Mutating an antibody Fv against a DDE transposase family protein

Our target is a DDE transposase family protein from Cyanophyceae: MSDQSAQNDIRDRGDRSVEQWFICKRDTGICEIIKADNKESIANSVETWGGFASQGEAIAKRIGLIRAGKCQPL

We start from this Fv, numbered sequentially along each chain: VH: QVQLQQSDAELVKPGASVKISCKASGYTFTKHHMHWAKQKPEQGLEWIGYISPLNGVAKYNEKFKGKATLTADKSSSTAYMQLNSLTSEDSAVYFCKRGLGNHWGQGTTLTVSS VL: DIQMTQSPASLSVSVGETVTITCRASENILLYLAWYQQKQGKSPQLLVYAASNLEDGVPSRFSGSGSGTQYSLKINSLQSEDFGSYYCQHIEGRSYTFGGGTRLEIK

A model of the two together, with the target as the first chain:
Amino acid sequence: MSDQSAQNDIRDRGDRSVEQWFICKRDTGICEIIKADNKESIANSVETWGGFASQGEAIAKRIGLIRAGKCQPL
Amino acid sequence: QVQLQQSDAELVKPGASVKISCKASGYTFTKHHMHWAKQKPEQGLEWIGYISPLNGVAKYNEKFKGKATLTADKSSSTAYMQLNSLTSEDSAVYFCKRGLGNHWGQGTTLTVSS
Amino acid sequence: DIQMTQSPASLSVSVGETVTITCRASENILLYLAWYQQKQGKSPQLLVYAASNLEDGVPSRFSGSGSGTQYSLKINSLQSEDFGSYYCQHIEGRSYTFGGGTRLEIK
């Protein structure tokens, strides 16, 4: 699960270049927006989209997936 | 192509109930929520609620709890909205809409008149 | 439930002008906002989803922006077909509140 390239792996320290968002589909069909540092949640997903550079891009994609019937809305 | 065909206009008396239908075609009915909205003449839109055809669970705007009941029939790919205890305040055009996209029914006009 | 306050309620403008319509949410809605256009006697039509994403087929003179609690729809170089009513909507899973609408009329 892993970005292995960074010598100084400073996740969640305010460095915007390491923040990525993913969309993780649960077995319920509900899709959640998850930050890259939540590795367990990402690993447990039925299907994954991303990494998105911003939360806004992830939100737009999530809406698109709901509109396509690939995600169940809440 | 996605189509949502609503039932015809209704003219009813106060105190009655009405059931408006929204027949869906051109997509997998169970993969999308069906939303309902109300629009009184020359007024804005109000969200009523949605139904999940997959599991039959509905969610409502609190204002419409007790007024509206949303159901879906998988076998006919049809969503329904029942409105009870009708008053003149229920006179409006009612729309169904598929999920978060741009697929709307044509609207059903309900007139409640004594 | 989230309240959506839309302004102005009506606006009288000429073809070629630029207009901005504003929608304010009672709490942070995280870009879960859509804009619709409605012609008299017709169903609403989606213009923008996720605050700033244009629906396919919508002219580029329309643009959405904003974040948090404040969002805007901008129409550059207004065309005669742009007159009608406009609505914002929160489009999150438990709240789907519409704004009160803006009637855009020809001056």

All the structures and effects that follow come from computation, and none from experiment.

Our first candidate changes VL Tyr32 to His, in CDR-L1, and is predicted to reduce affinity. The tyrosine rests against target Ile59 and Ile63 and hydrogen-bonds to target Arg62. Histidine keeps the bond and Ile59 but loses Ile63, and the pose shifts. The smaller, more polar ring probably covers this helix less well, so we keep tyrosine.

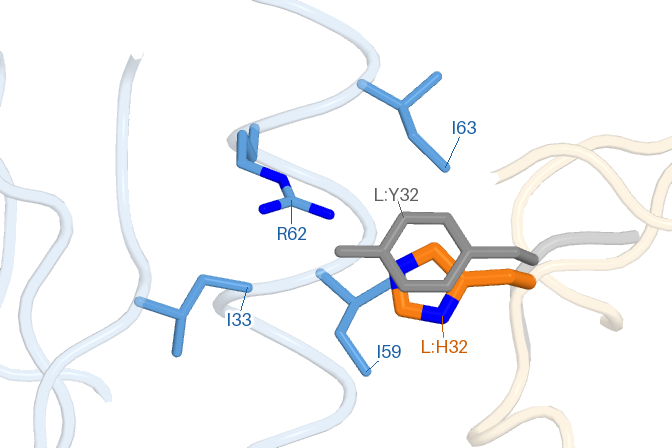
VL Tyr32 to His, with the old side chain gray, the new one orange, and target Ile33, Ile59, Arg62 and Ile63 blue. Only one of the repeated predictions is pictured each time, with dashes for its possible hydrogen bonds; the text goes by what most predictions agree on, which may be fewer bonds.

Owing to the next mutation, VH His33 to Pro in CDR-H1, the modelled complex strengthens. Either residue sits against target Pro73, and the gains appear elsewhere: VH Tyr50 meets that same proline, VH Leu54 meets target Gln72, and the VH Leu100 backbone hydrogen-bonds to target Arg67. Proline's rigidity may help seat the loops. This becomes the running best.

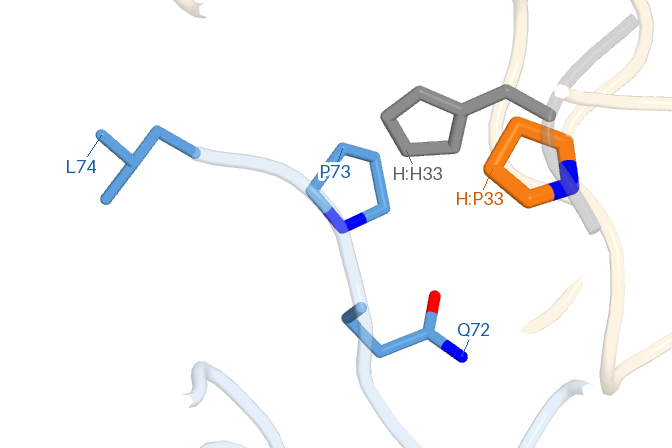
VH His33 to Pro, beside target Gln72, Pro73 and Leu74.

Once VH Thr30 to His and VL Leu31 to Ser are introduced, in CDR-H1 and CDR-L1, predicted binding becomes far weaker. VH position 30 only grazes target Gln72, before and after. The VL leucine lies against target Gly56, whereas serine merely brushes target Ile63. VH Tyr50 also loses its hydrogen bond to the target Leu74 backbone. We cannot divide the blame, and we drop both mutations.

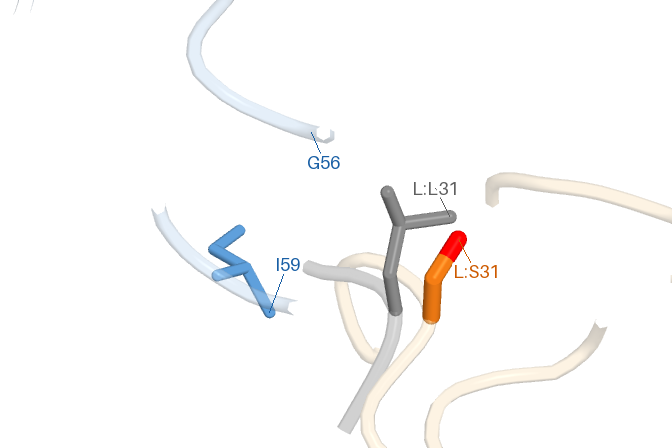
VL Leu31 to Ser, near target Gly56 and Ile59.

Swapping VH Leu100 to Phe and VL Glu92 to Tyr, in CDR-H3 and CDR-L3, is expected to leave a far weaker binder. In the running best, the leucine contacts target Ile66 and the glutamate forms a salt bridge with target Arg62. The candidate cannot be placed reliably on the target, so crowding and the lost charge are only guesses at the cause. Neither mutation stays.

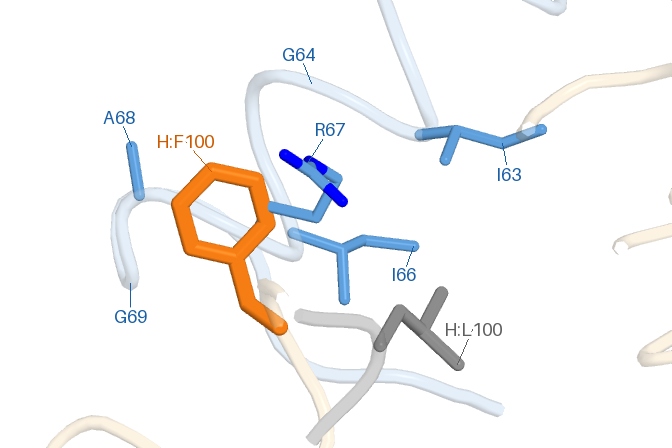
VH Leu100 to Phe, laid onto the earlier design's pose, with target Ile63, Ile66, Arg67 and their neighbours.

For VL Gly93 to Trp, in CDR-L3, the prediction flags a large affinity loss. Glycine hardly reaches target Leu74, while tryptophan presses against it, so the contacts do not explain the result. Perhaps the loop needs glycine's flexibility or small size. We keep the glycine.

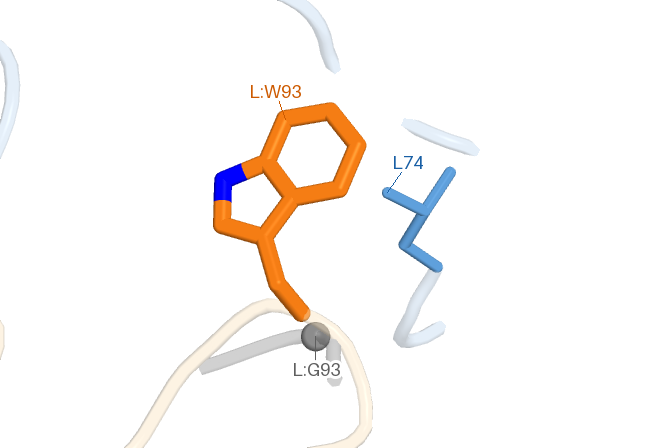
VL Gly93 to Trp, beside target Leu74.

Here we examine VH Lys31 to His, in CDR-H1, and computed binding is about the same. The lysine's backbone hydrogen bond to target Gln72 gives way to faint contact with target Gly69 and Gln72, apparently at little cost. The running best stands.

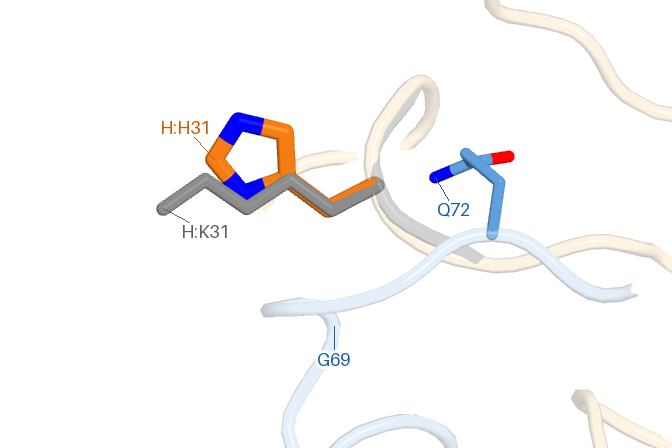
VH Lys31 to His, with target Gly69 and Gln72.

Now we pair VH Lys31 to His with VH Leu54 to Tyr, in CDR-H2, and the combination is predicted to enhance affinity. This time the histidine settles against target Gly69 and keeps the backbone bond to target Gln72. Tyrosine lies along Gln72, as leucine did. Since histidine alone was neutral, the broad aromatic ring probably helps, by itself or in partnership, but we have no candidate with only the tyrosine. Both mutations enter the running best.

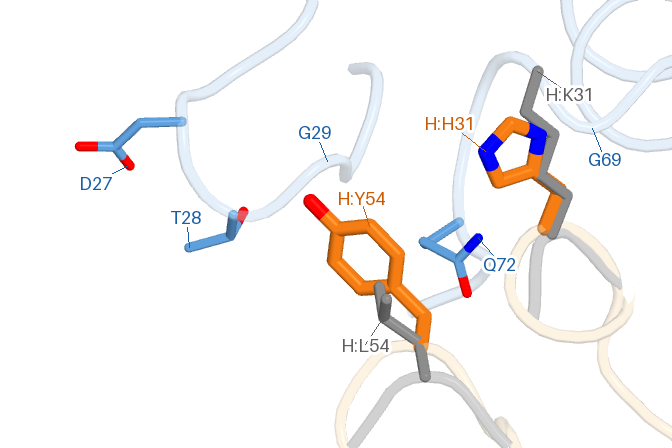
VH Leu54 to Tyr and VH Lys31 to His, with target Asp27, Thr28, Gly29, Gly69 and Gln72.

With VL Gly93 to Ala, the modelled complex weakens. Glycine has no lasting target contact in the running best. Alanine reaches target Leu74, but the backbone bond from VH Leu100 to target Arg67 disappears. Small and large side chains have now both cost us here, which suggests that the loop favors glycine's backbone freedom. Glycine stays.

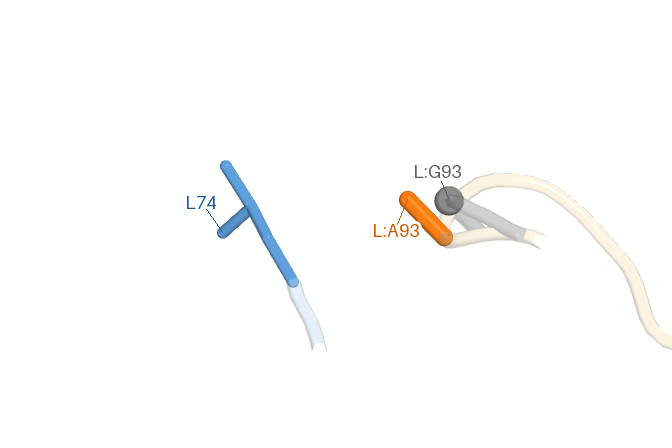
VL Gly93 to Ala, beside target Leu74.

Once VH Pro33 to Ser is introduced, the Fv becomes a weaker binder in the prediction. Serine still touches target Pro73, but target Gln72 loses its hydrogen bonds with VH Ser52 and the VH His31 backbone. Proline has outdone both histidine and serine, plausibly by holding its neighbours in position, and we retain it.

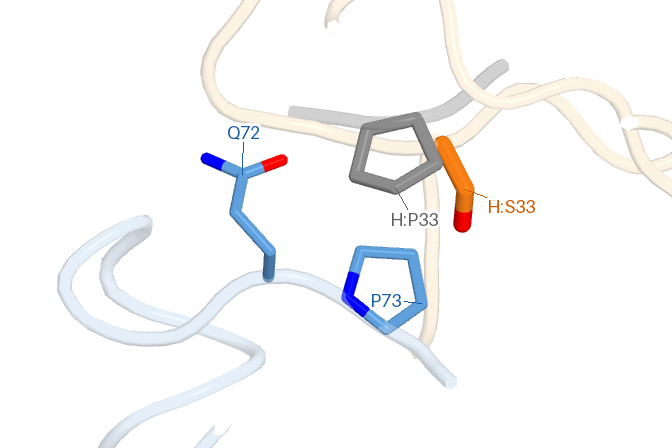
VH Pro33 to Ser, with target Gln72 and Pro73.

Swapping VH Val57 to Ile, in CDR-H2, is expected to leave about as good a binder. Neither side chain makes sustained contact with the target, so the extra carbon seems to have nothing to do. We stay with valine.

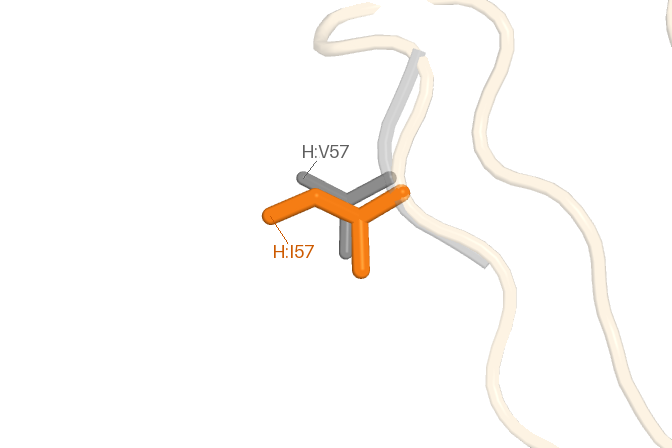
VH Val57 to Ile, with no target residue close enough to be drawn.

The flag on VL Ile91 to Thr, in CDR-L3, is a large predicted loss of affinity. Isoleucine nestles against target Ile63, while threonine has no consistent hold on the target. A shorter, polar side chain presumably leaves that hydrophobic spot poorly covered. We keep isoleucine.

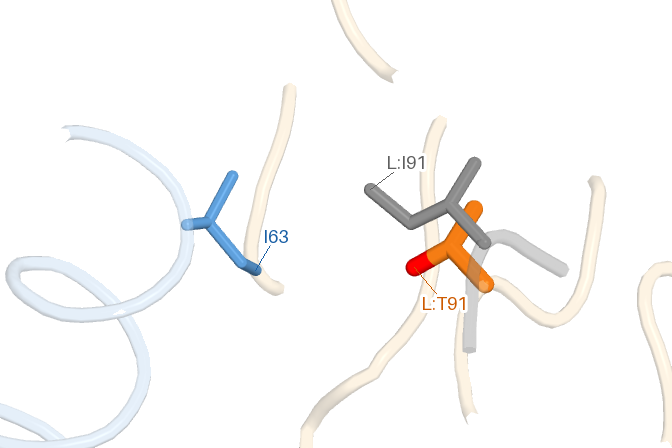
VL Ile91 to Thr, beside target Ile63.

Next we examine VH Tyr54 to Asn with VH Leu100 to Glu, and computed binding is greatly diminished. Asparagine only skims target Gln72, which also loses its bonds to VH His31 and Ser52. Glutamate gives up leucine's packing against target Ile66 and its backbone bond to target Arg67. Elsewhere, VH Arg98 gains a bond to the Arg67 backbone, and VL Leu31 moves from target Gly56 to Ile59. A charge beside the target's isoleucines is probably costly, though either mutation could be responsible. We discard both.

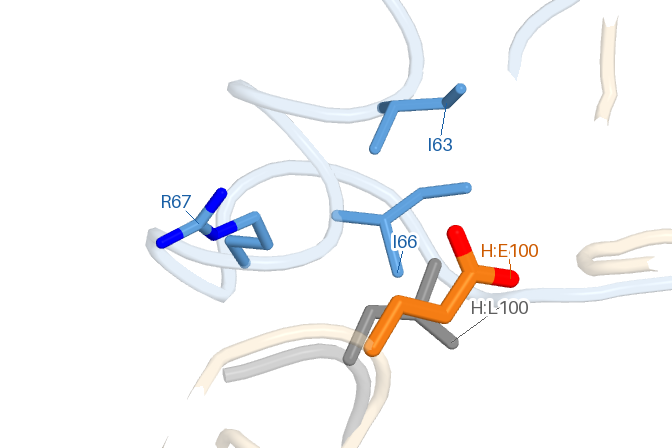
VH Leu100 to Glu, with target Ile63, Ile66 and Arg67.

VH Lys59 to Ile, in CDR-H2, is an affinity-enhancing change in the model. Lysine scarcely meets target Leu74, whereas isoleucine fits against it, a hydrophobic pairing that likely explains the gain. VH Tyr54 also reaches target Gly29. VH Tyr50 loses its bond to the Leu74 backbone, so that bond appears dispensable. This is our new running best.

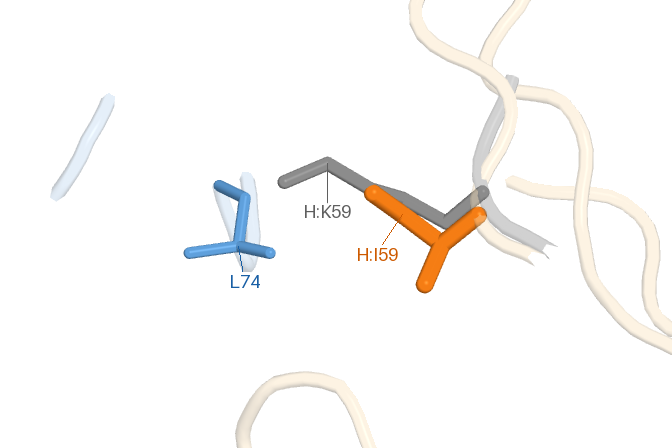
VH Lys59 to Ile, beside target Leu74.

Owing to VH Tyr54 to Asp together with VL Glu92 to Gln, the predicted complex weakens sharply. Aspartate loses the ring's packing against target Gly29 and Gln72, and neutral glutamine cannot keep the salt bridge to target Arg62. VH His31 and His32 come away from target Gly69, and His31 loses its bond to Gln72, although VH Leu100 gains packing against target Arg67. Both mutations are plausible causes, and neither goes forward.

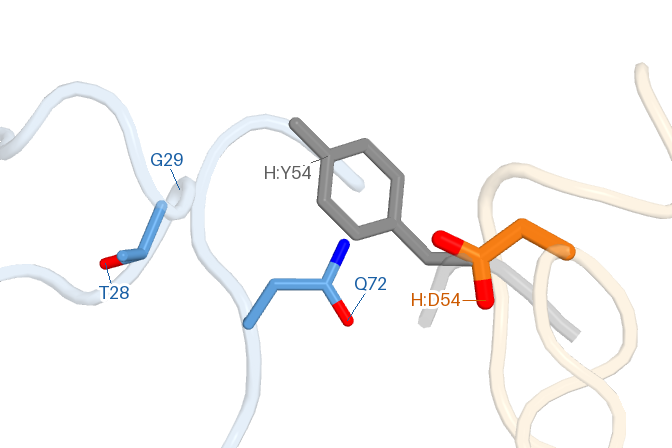
VH Tyr54 to Asp, with target Thr28, Gly29 and Gln72.

Once VL Leu31 to Phe is introduced, predicted binding is neither appreciably tighter nor weaker. The ring keeps leucine's contact with target Gly56 and extends to target Ile59. There seems to be room for a larger hydrophobic residue but little reward, so leucine remains.

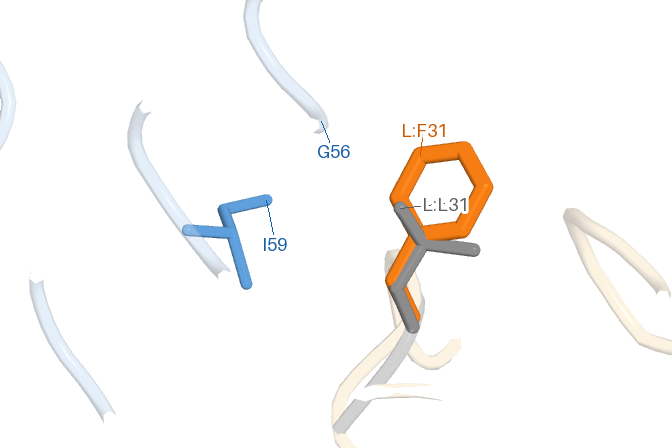
VL Leu31 to Phe, near target Gly56 and Ile59.

Swapping VH Leu100 to Val is expected to leave a much weaker binder. The backbone bond to target Arg67 survives, but the packing against target Ile66 goes. So do the contacts of VH His31 with target Gly69 and VH Tyr54 with target Gly29, and the bond from VH Ser52 to target Gln72. Valine is hydrophobic too, so leucine's reach and shape probably matter. We keep leucine.

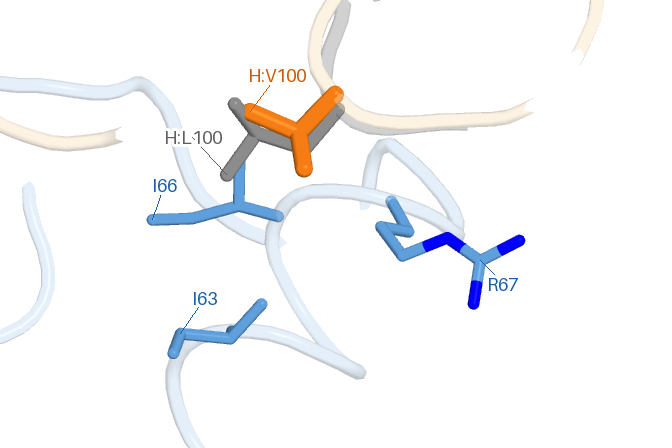
VH Leu100 to Val, with target Ile63, Ile66 and Arg67.

For VL Tyr32 to Met, the prediction flags a steep fall in affinity. No trustworthy pose emerges, so we cannot say what methionine touches. It lacks the ring and hydroxyl that suit tyrosine to target Ile59, Ile63 and Arg62. Together with the histidine result, this suggests that the site favors a large ring able to hydrogen-bond. Tyrosine stays.

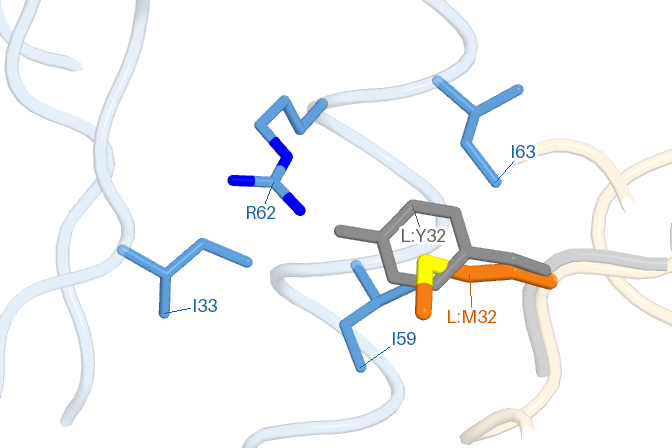
VL Tyr32 to Met, with target Ile33, Ile59, Arg62 and Ile63.

Here we examine VL Leu30 to Val, in CDR-L1, and modelled binding is essentially unaffected. Both residues only brush target Gln55 and Ile59. VL Leu31 shifts from target Gly56 to Ile59, VH Leu100 trades its backbone bond to target Arg67 for packing, and VL Tyr49 loses contact with that arginine. These changes seem to balance, and the running best stands.

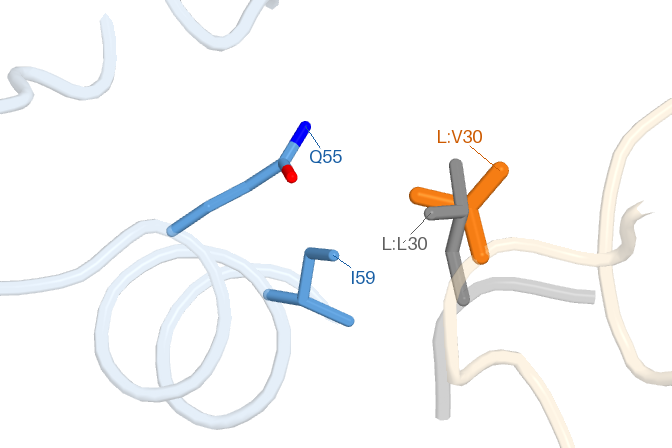
VL Leu30 to Val, near target Gln55 and Ile59.

Our best design overall carries His33 to Pro, Lys31 to His, Leu54 to Tyr and Lys59 to Ile, all in VH. Its interface is modelled with confidence, and it is predicted to bind far better than the starting Fv.

Here is its sequence: VH: QVQLQQSDAELVKPGASVKISCKASGYTFTHHPMHWAKQKPEQGLEWIGYISPYNGVAIYNEKFKGKATLTADKSSSTAYMQLNSLTSEDSAVYFCKRGLGNHWGQGTTLTVSS VL: DIQMTQSPASLSVSVGETVTITCRASENILLYLAWYQQKQGKSPQLLVYAASNLEDGVPSRFSGSGSGTQYSLKINSLQSEDFGSYYCQHIEGRSYTFGGGTRLEIK

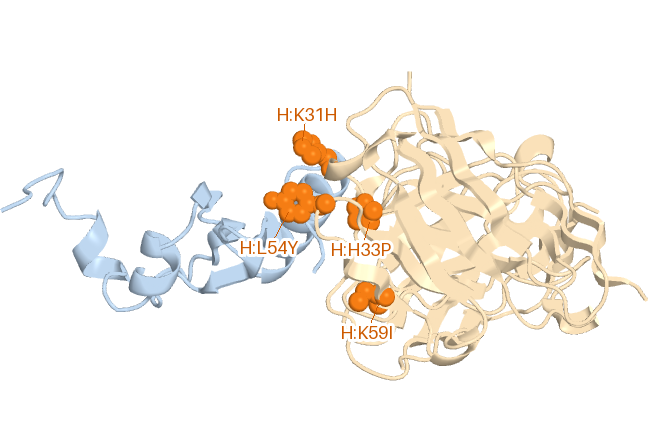
The whole final complex, with the target pale blue, the binder pale orange and the side chains that differ from the start as orange spheres.

So what does this target want? Along its helix, the predictions favor well-fitted hydrophobic side chains: VL Tyr32 over target Ile59 and Ile63, VL Ile91 against Ile63, and VH Leu100 against target Ile66. The favored design also pairs VL Glu92 with target Arg62 and VL Glu55 with target Arg67, although neither salt bridge is tested in isolation.

Along the target's loop from Gly69 to Leu74, the predictions favor a rigid VH Pro33 at target Pro73, a hydrophobic VH Ile59 at Leu74, and the combination of VH His31 and Tyr54 around target Gln72. Hydrogen bonds from VH Ser52 to Gln72 and from VH Asn55 to the Leu74 backbone complete that patch.

They argue against adding a side chain at VL Gly93, even one that gains a contact, and against shrinking or reshaping VL Tyr32, VL Ile91 or VH Leu100. Small polar residues at VH position 54 also look unpromising, though we see them only alongside other mutations. The hydrophobic swaps at VH Val57, VL Leu30 and VL Leu31 are tolerated, but bring no clear gain in predicted affinity.